A tryptophan on one of the target's helices lay between two helices of the starting binder, touched by side chains from both. The target was a DUF2384 domain-containing protein from Gammaproteobacteria, possibly a single domain of it, and the binder was an 86-residue miniprotein. All structures and outcomes here were computed, and none was verified by experiment.

Target sequence: MENIVGNHDTARVLRQAREVWESQVAAEEWLHSPVLALGGKSPIELLNTTEGRCRVSEVLRKIEAGDFS

Starting binder sequence: SMTPAEKRREKRKLVRMARKYHRIIKRTAEEAKKTEKPEEALEGVAKIKSMLEDILKNAAGMDVDELESRVDEAMSALIRLLTAFL

Predicted starting complex, target first:
């Protein structure tokens, strides 16, 4: 049985990525790209921890809002 | 193969994607000035903005395959810009 909390939180972030990019292809490309705001790590590397998922979600929010502070 | 109705629906989806990316790149222009390499970031913003404006201006006359190719190119460039500077 998978960890229900972890899987739910990961699925939410993946859905957020698809919504921000409006494309599964774009979301997948971004998820596998090294991101400066994430210290050069790819978003997909960070989805296995609560802290990592939170950081990825925040970057996605900033992209959509244009707030890169 | 796609019917004409399916092609029109796919083109509308691609135009919607391009409009979203255009909103993102316009917002990004203000933040690009604040990066550590503002000249380089602003050059990337201008190129991507021009690509998206050309797509949106000409989409009605493009076949669906050409439109998809151009949107994919702009998408990849946008991802590269955002990941490198933000």
């Amino acid at each position: 049985m998978e960890n229900i909390v972890g899987n739910h939180d990961t699925a939410r972030v993946l859905r957020q990525a698809r919504e921000v990019w409006e494309s599964q292809v774009a979301a997948e490309e971004w998820l596998h790209s090294p991101v400066l705001a994430l210290g050069g790590k790819s978003p997909i590397e960070l989805l296995n921890t609560t802290e990592g998922r939170c950081r990825v979600s925040e970057v996605l929010r900033k992209i959509e809002a244009g707030d890169f502070s | 193969s796609m019917t004409p109705a399916e092609k029109r629906r796919e083109k509308r989806k691609l135009v919607r994607m391009a409009r979203k990316y255009h909103r993102i790149i316009k917002r990004t222009a203000e933040e690009a000035k604040k990066t550590e390499k503002p000249e380089e970031a602003l050059e990337g913003v201008a190129k991507i903005k021009s690509m998206l404006e050309d797509i949106l201006k000409n989409a009605a006359g493009m076949d669906v395959d050409e439109l998809e190719s151009r949107v994919d190119e702009a998408m990849s460039a946008l991802i590269r810009l955002l990941t490198a500077f933000l």

That tryptophan was Trp21. The binder's first helix also met the target's Glu22, Ile63, Glu64 and Phe68, while its third ran past Glu29, Trp30 and Val35. Each mutant was compared with the baseline, the best design up to that point. All mutations were in the binder.

## Positions 61 and 79

Changing glycine 61 to lysine and isoleucine 79 to methionine was predicted to be harmless. Position 61, on the second helix, stayed clear of the target. Met79, on the third, covered the target's Trp21, Ala26, Glu29 and Trp30 as isoleucine had, so a flexible hydrophobic chain seemed an adequate substitute. The starting design remained the baseline.

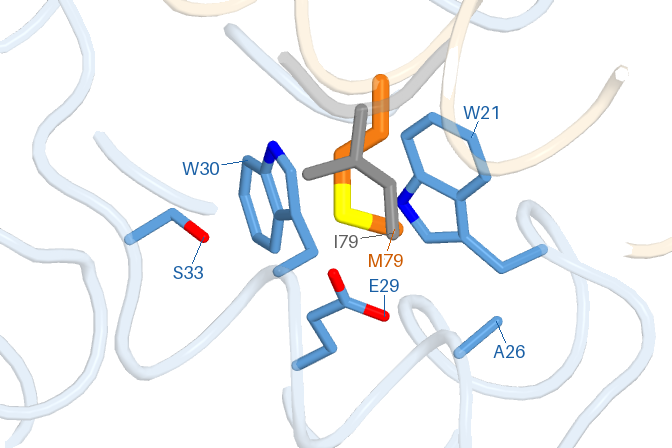
Isoleucine 79 to methionine near the target's Trp21, Glu29 and Trp30, with the old side chain gray, the new one orange and target residues blue. These views use one predicted model apiece and draw its polar contacts as dashes; the text follows the consensus of the predictions, so the two can differ.

## Positions 31 and 83

Glutamate 31 to glycine, together with threonine 83 to asparagine, was predicted to strengthen binding. Gly31 gave up most of the glutamate's contact with the target's Phe68. Asn83 kept the threonine's contact with the target's Val35 and its backbone hydrogen bond to Leu36, and added hydrogen bonds to Trp30 and the Pro34 backbone. Either the amide's new bonds or the removal of a charge beside an aromatic ring could have helped. Both mutations entered the baseline.

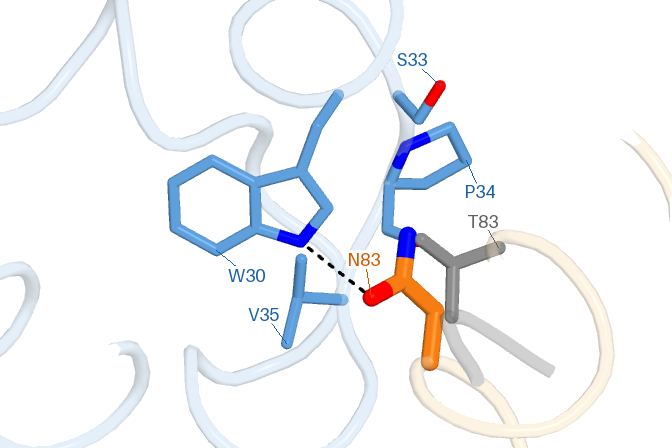
Threonine 83 to asparagine beside the target's Trp30, Pro34 and Val35.

## Position 20

Lysine 20 to histidine came out level in the prediction and was not kept. The lysine, on the first helix, had formed salt bridges with the target's Glu22 and Glu64. Histidine lost these but retained a hydrogen bond to the target's Val20 backbone and lay against Trp21 and Glu22. The bridges were apparently replaceable.

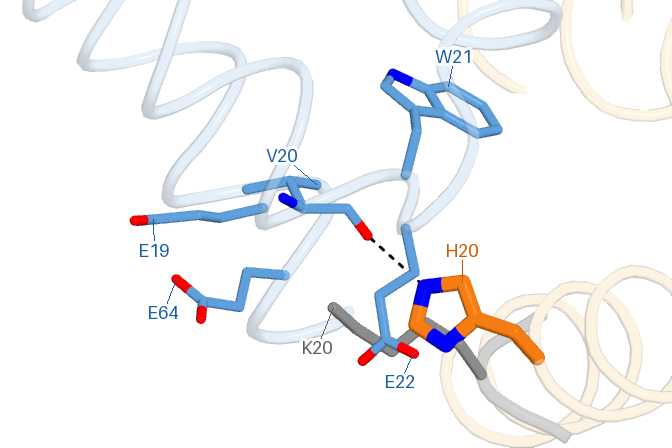
Lysine 20 to histidine among the target's Val20, Trp21, Glu22 and Glu64.

## Positions 76 and 78

The mutant carrying serine 76 to glutamine and leucine 78 to isoleucine was computed to be unfavorable. Gln76 lost the serine's hydrogen bond to the target's Glu29, while Ile78 still touched Trp21. The longer polar chain may have fitted poorly, or isoleucine's branching near the backbone may have suited the helix less well than leucine.

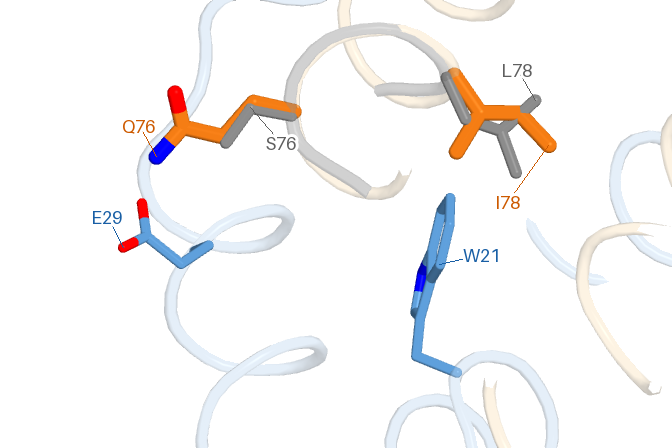
Serine 76 to glutamine and leucine 78 to isoleucine, with the target's Trp21 and Glu29.

## Position 86

Shortening leucine 86 to valine was expected to make little difference, and the baseline stood. This C-terminal residue had reached the target's Val59, Lys62, Ile63 and Phe68. Valine kept only Lys62 and Ile63, which was apparently enough.

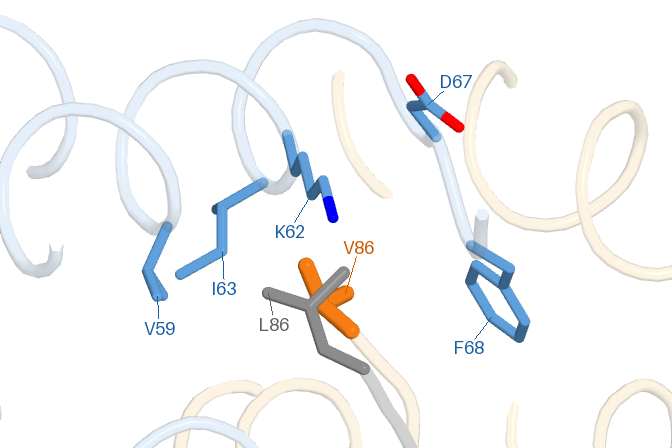
Leucine 86 to valine near the target's Val59, Lys62, Ile63 and Phe68.

## Positions 20 and 79

Lysine 20 to tryptophan with isoleucine 79 to valine was predicted to weaken binding greatly. Trp20 remained against the target's Glu22 and Glu64 without the salt bridges, and Val79 touched the same residues as isoleucine. Since histidine had lost those bridges harmlessly, the likelier causes were the indole's bulk or looser packing by the smaller valine.

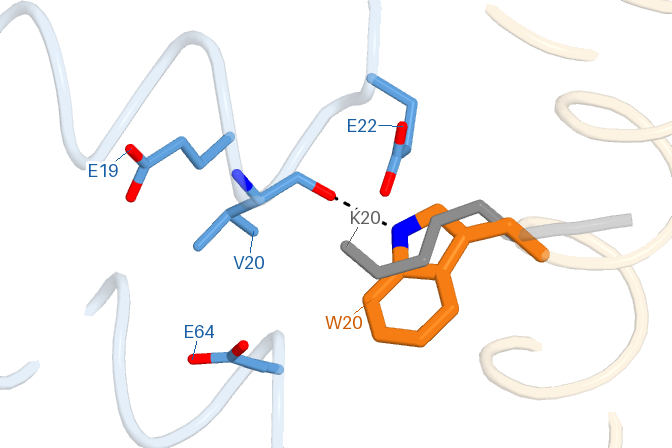
Lysine 20 to tryptophan beside the target's Val20, Glu22 and Glu64.

## Position 27

The prediction for arginine 27 to glutamate was neutral, so the arginine stayed. Its hydrogen bond to the target's Glu64 backbone disappeared, and the glutamate rested against Gly66. The binder's Arg23, a helical turn away, took over the bond, which may explain why the charge reversal was tolerated.

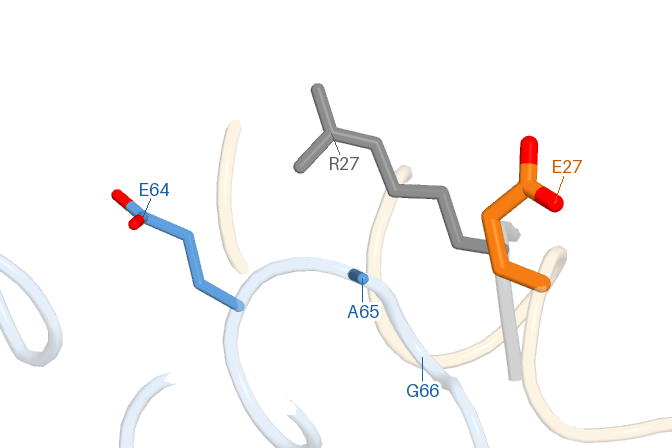
Arginine 27 to glutamate near the target's Glu64, Ala65 and Gly66.

## Positions 21 and 32

Tyrosine 21 to serine plus alanine 32 to lysine was computed to be harmless, but was not adopted. The tyrosine had lain against the target's Trp21 and hydrogen-bonded to its backbone, whereas neither new residue held a lasting contact. The binder's Met75 now touched Trp21 and its Lys37 reached Phe68, perhaps compensating.

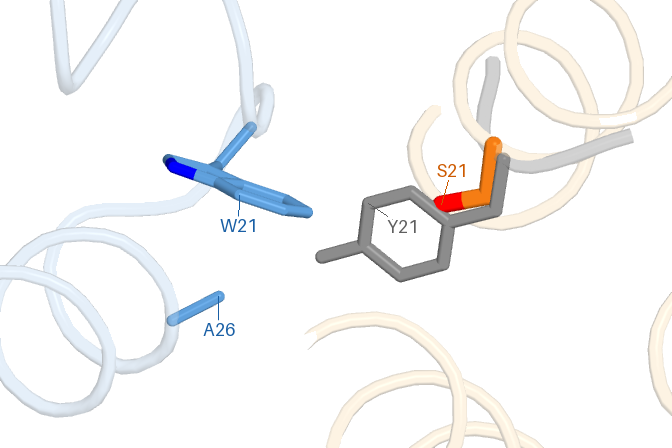
Tyrosine 21 to serine with the target's Trp21 and Ala26.

## Position 78

With leucine 78 changed to tryptophan, the design came out far behind in the prediction. Both side chains touched the target's Trp21, but elsewhere the binder's Lys20 lost packing against Glu64. The large ring probably crowded a space suited to leucine, though the contacts alone did not explain so steep a fall.

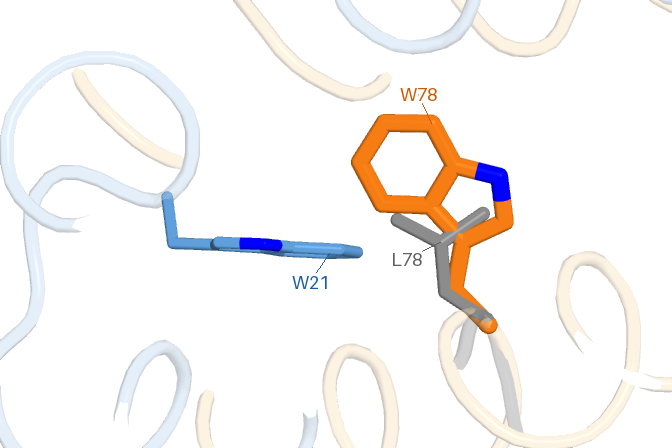
Leucine 78 to tryptophan against the target's Trp21.

## Positions 16 and 79

Combining arginine 16 to glutamine with isoleucine 79 to tyrosine was predicted to be very harmful. Gln16, on the first helix, lost the arginine's salt bridge to the target's Glu22. Tyr79 kept contact with Trp21 and Trp30 but traded Glu29 for Ser33, and the binder's Ser76 let go of Glu29. The missing charge and the bulkier ring could both have contributed.

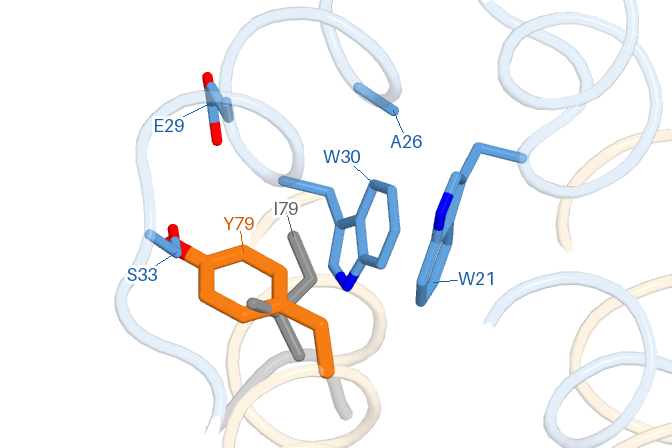
Isoleucine 79 to tyrosine among the target's Trp21, Glu29, Trp30 and Ser33.

## Position 76

Serine 76 to alanine was expected neither to help nor to hurt, and was left out. Alanine only grazed the target's Glu29, so the serine's hydrogen bond appeared dispensable. Its loss was therefore unlikely to explain the earlier result with Gln76 and Ile78.

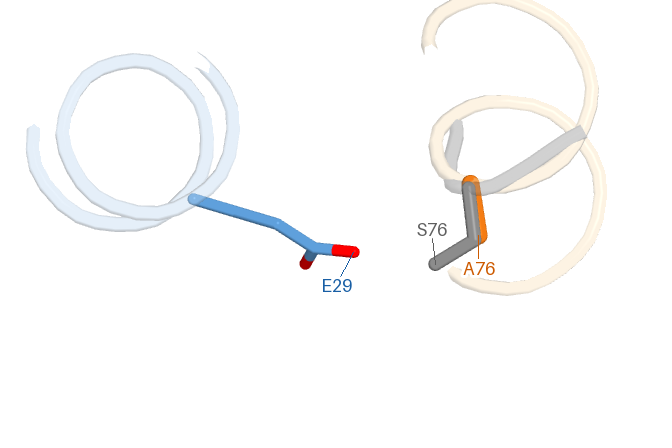
Serine 76 to alanine beside the target's Glu29.

## Position 21

Replacing tyrosine 21 with histidine left predicted binding about the same, and the baseline was unchanged. The smaller ring still met the target's Trp21, while its hydrogen bond went to the backbone of Val20 instead of Trp21. Taken with the serine mutant, this suggested a permissive position.

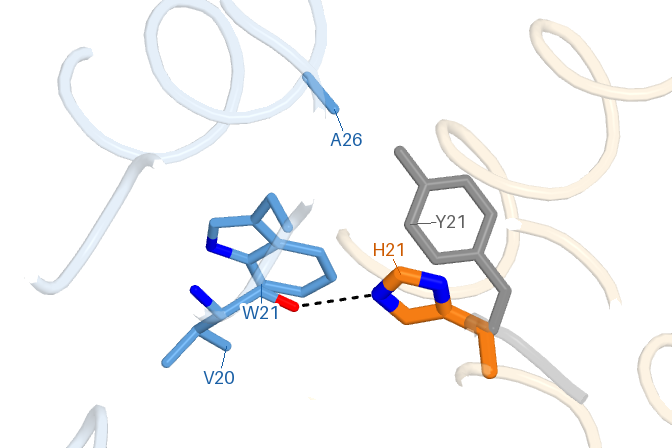
Tyrosine 21 to histidine near the target's Val20 and Trp21.

## Position 16

Arginine 16 to aspartate was predicted to weaken binding. The salt bridge to the target's Glu22 vanished and nothing replaced it. This single mutation pointed to the value of a positive charge here, although placing an acid near the glutamate may have added to the cost.

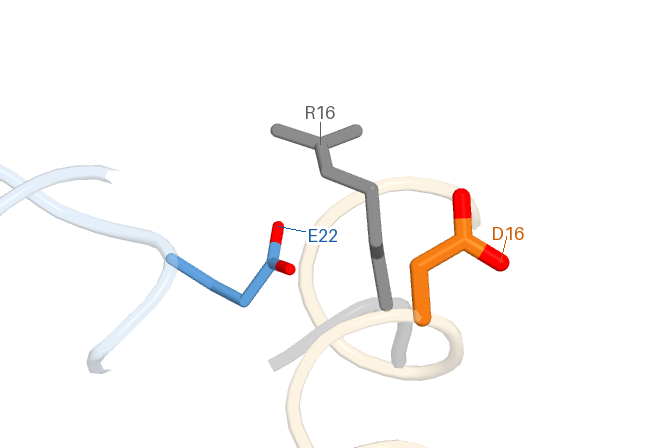
Arginine 16 to aspartate with the target's Glu22.

## Positions 31 and 83 revisited

Glycine 31 to tyrosine and asparagine 83 to leucine were together computed to be strongly unfavorable. Tyr31 gained contacts along the target's Asp67, Phe68 and Ser69, including a hydrogen bond to Asp67. Leu83 touched Ser33 and Val35 but lost the bonds to Trp30, Pro34 and Leu36. Losing that polar anchoring was a plausible cause, though the tyrosine might also have intruded.

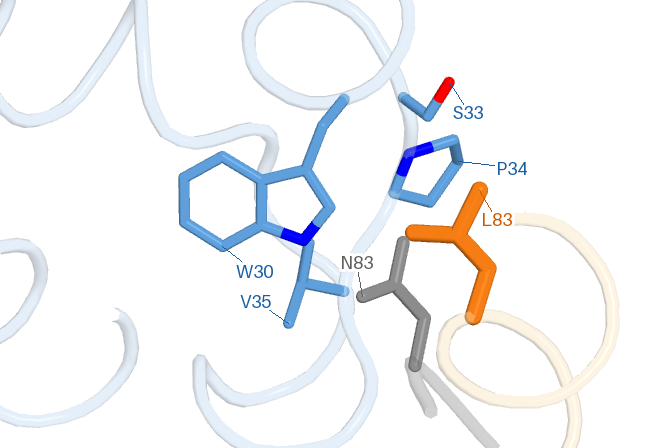
Asparagine 83 to leucine beside the target's Trp30, Ser33, Pro34 and Val35.

## Positions 78 and 79

Pairing leucine 78 to isoleucine with isoleucine 79 to lysine was expected to hurt badly. Ile78 still met the target's Trp21, and Lys79 even gained a salt bridge to Glu29 and a hydrogen bond to the Ala26 backbone. A charge beside the target's Trp21 and Trp30 may have cost more in lost hydration than those bonds repaid. Ile78 could share the blame, having appeared in another unfavorable pair.

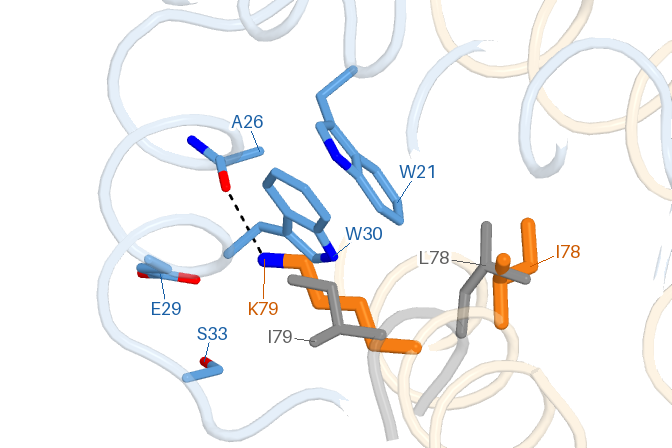
Leucine 78 to isoleucine and isoleucine 79 to lysine near the target's Trp21, Ala26, Glu29 and Trp30.

## Positions 16 and 86

A mutant with arginine 16 to asparagine and leucine 86 to tryptophan came out behind in the prediction. The bridge to the target's Glu22 was lost again. Trp86 kept Phe68 and made a backbone hydrogen bond to the target's Ala37, but left Val59, Lys62 and Ile63. Given the aspartate result, losing the arginine might have sufficed, so the tryptophan's share was unclear.

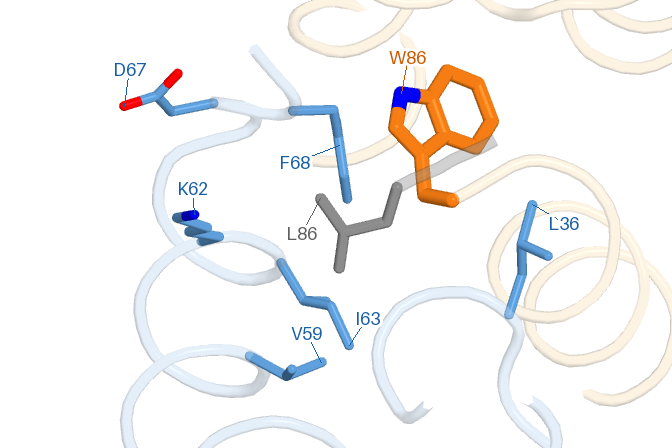
Leucine 86 to tryptophan near the target's Val59, Lys62, Ile63 and Phe68.

## Position 41

Alanine 41 to phenylalanine was predicted to be helpful. The alanine, on the second helix, had not engaged the target, whereas the new ring reached Phe68. The binder's Lys37 also settled against Phe68 and hydrogen-bonded to its backbone. Fuller burial of that aromatic residue probably explained the gain, and the mutation was kept.

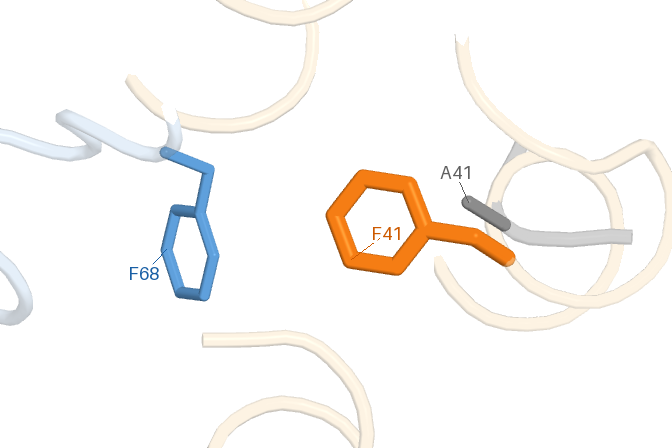
Alanine 41 to phenylalanine with the target's Phe68.

## What the target asks of a binder

The best design carried glutamate 31 to glycine, threonine 83 to asparagine and alanine 41 to phenylalanine. It came out far ahead of the start in the prediction, with a confidently modelled interface.

Final binder sequence: SMTPAEKRREKRKLVRMARKYHRIIKRTAEGAKKTEKPEEFLEGVAKIKSMLEDILKNAAGMDVDELESRVDEAMSALIRLLNAFL

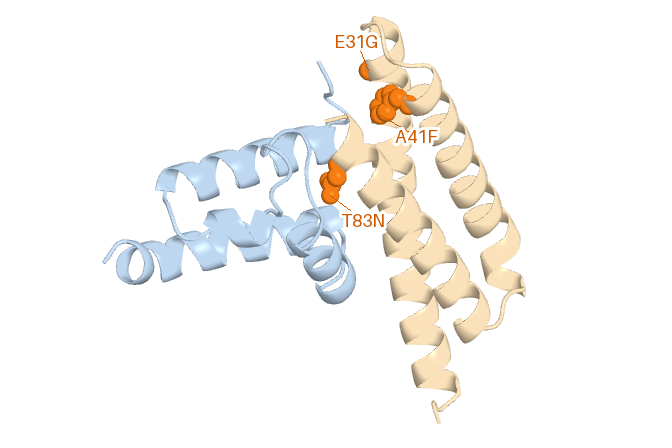
The final complex, with the target pale blue, the binder pale orange and the side chains that differ from the start as orange spheres.

The predictions favored covering the target's aromatic residues with well-fitted hydrophobic side chains: leucine at binder position 78 against Trp21, isoleucine or methionine at 79 against Trp21 and Trp30, and phenylalanine at 41 against Phe68. Leucine or valine served at 86, beside the target's Ile63. Among polar residues, they favored arginine at 16, facing the target's Glu22, and asparagine at 83, bonded to Trp30 and the Leu36 backbone, although Asn83 was only ever assessed jointly with Gly31. Binder positions 21, 27 and 76 tolerated the small or polar replacements tried singly, and 20 accepted histidine.

The clearest things to avoid were tryptophan at 78 and aspartate at 16. Tryptophan at 20 or 86, tyrosine at 31, glutamine at 76, isoleucine at 78, valine, tyrosine or lysine at 79, and leucine at 83 were also suspect, but were seen only in pairs. Extra bulk was favored where it reached Phe68 from a position that had made no contact, while new contacts from bulky or charged residues within the existing interface did not ensure better predicted binding.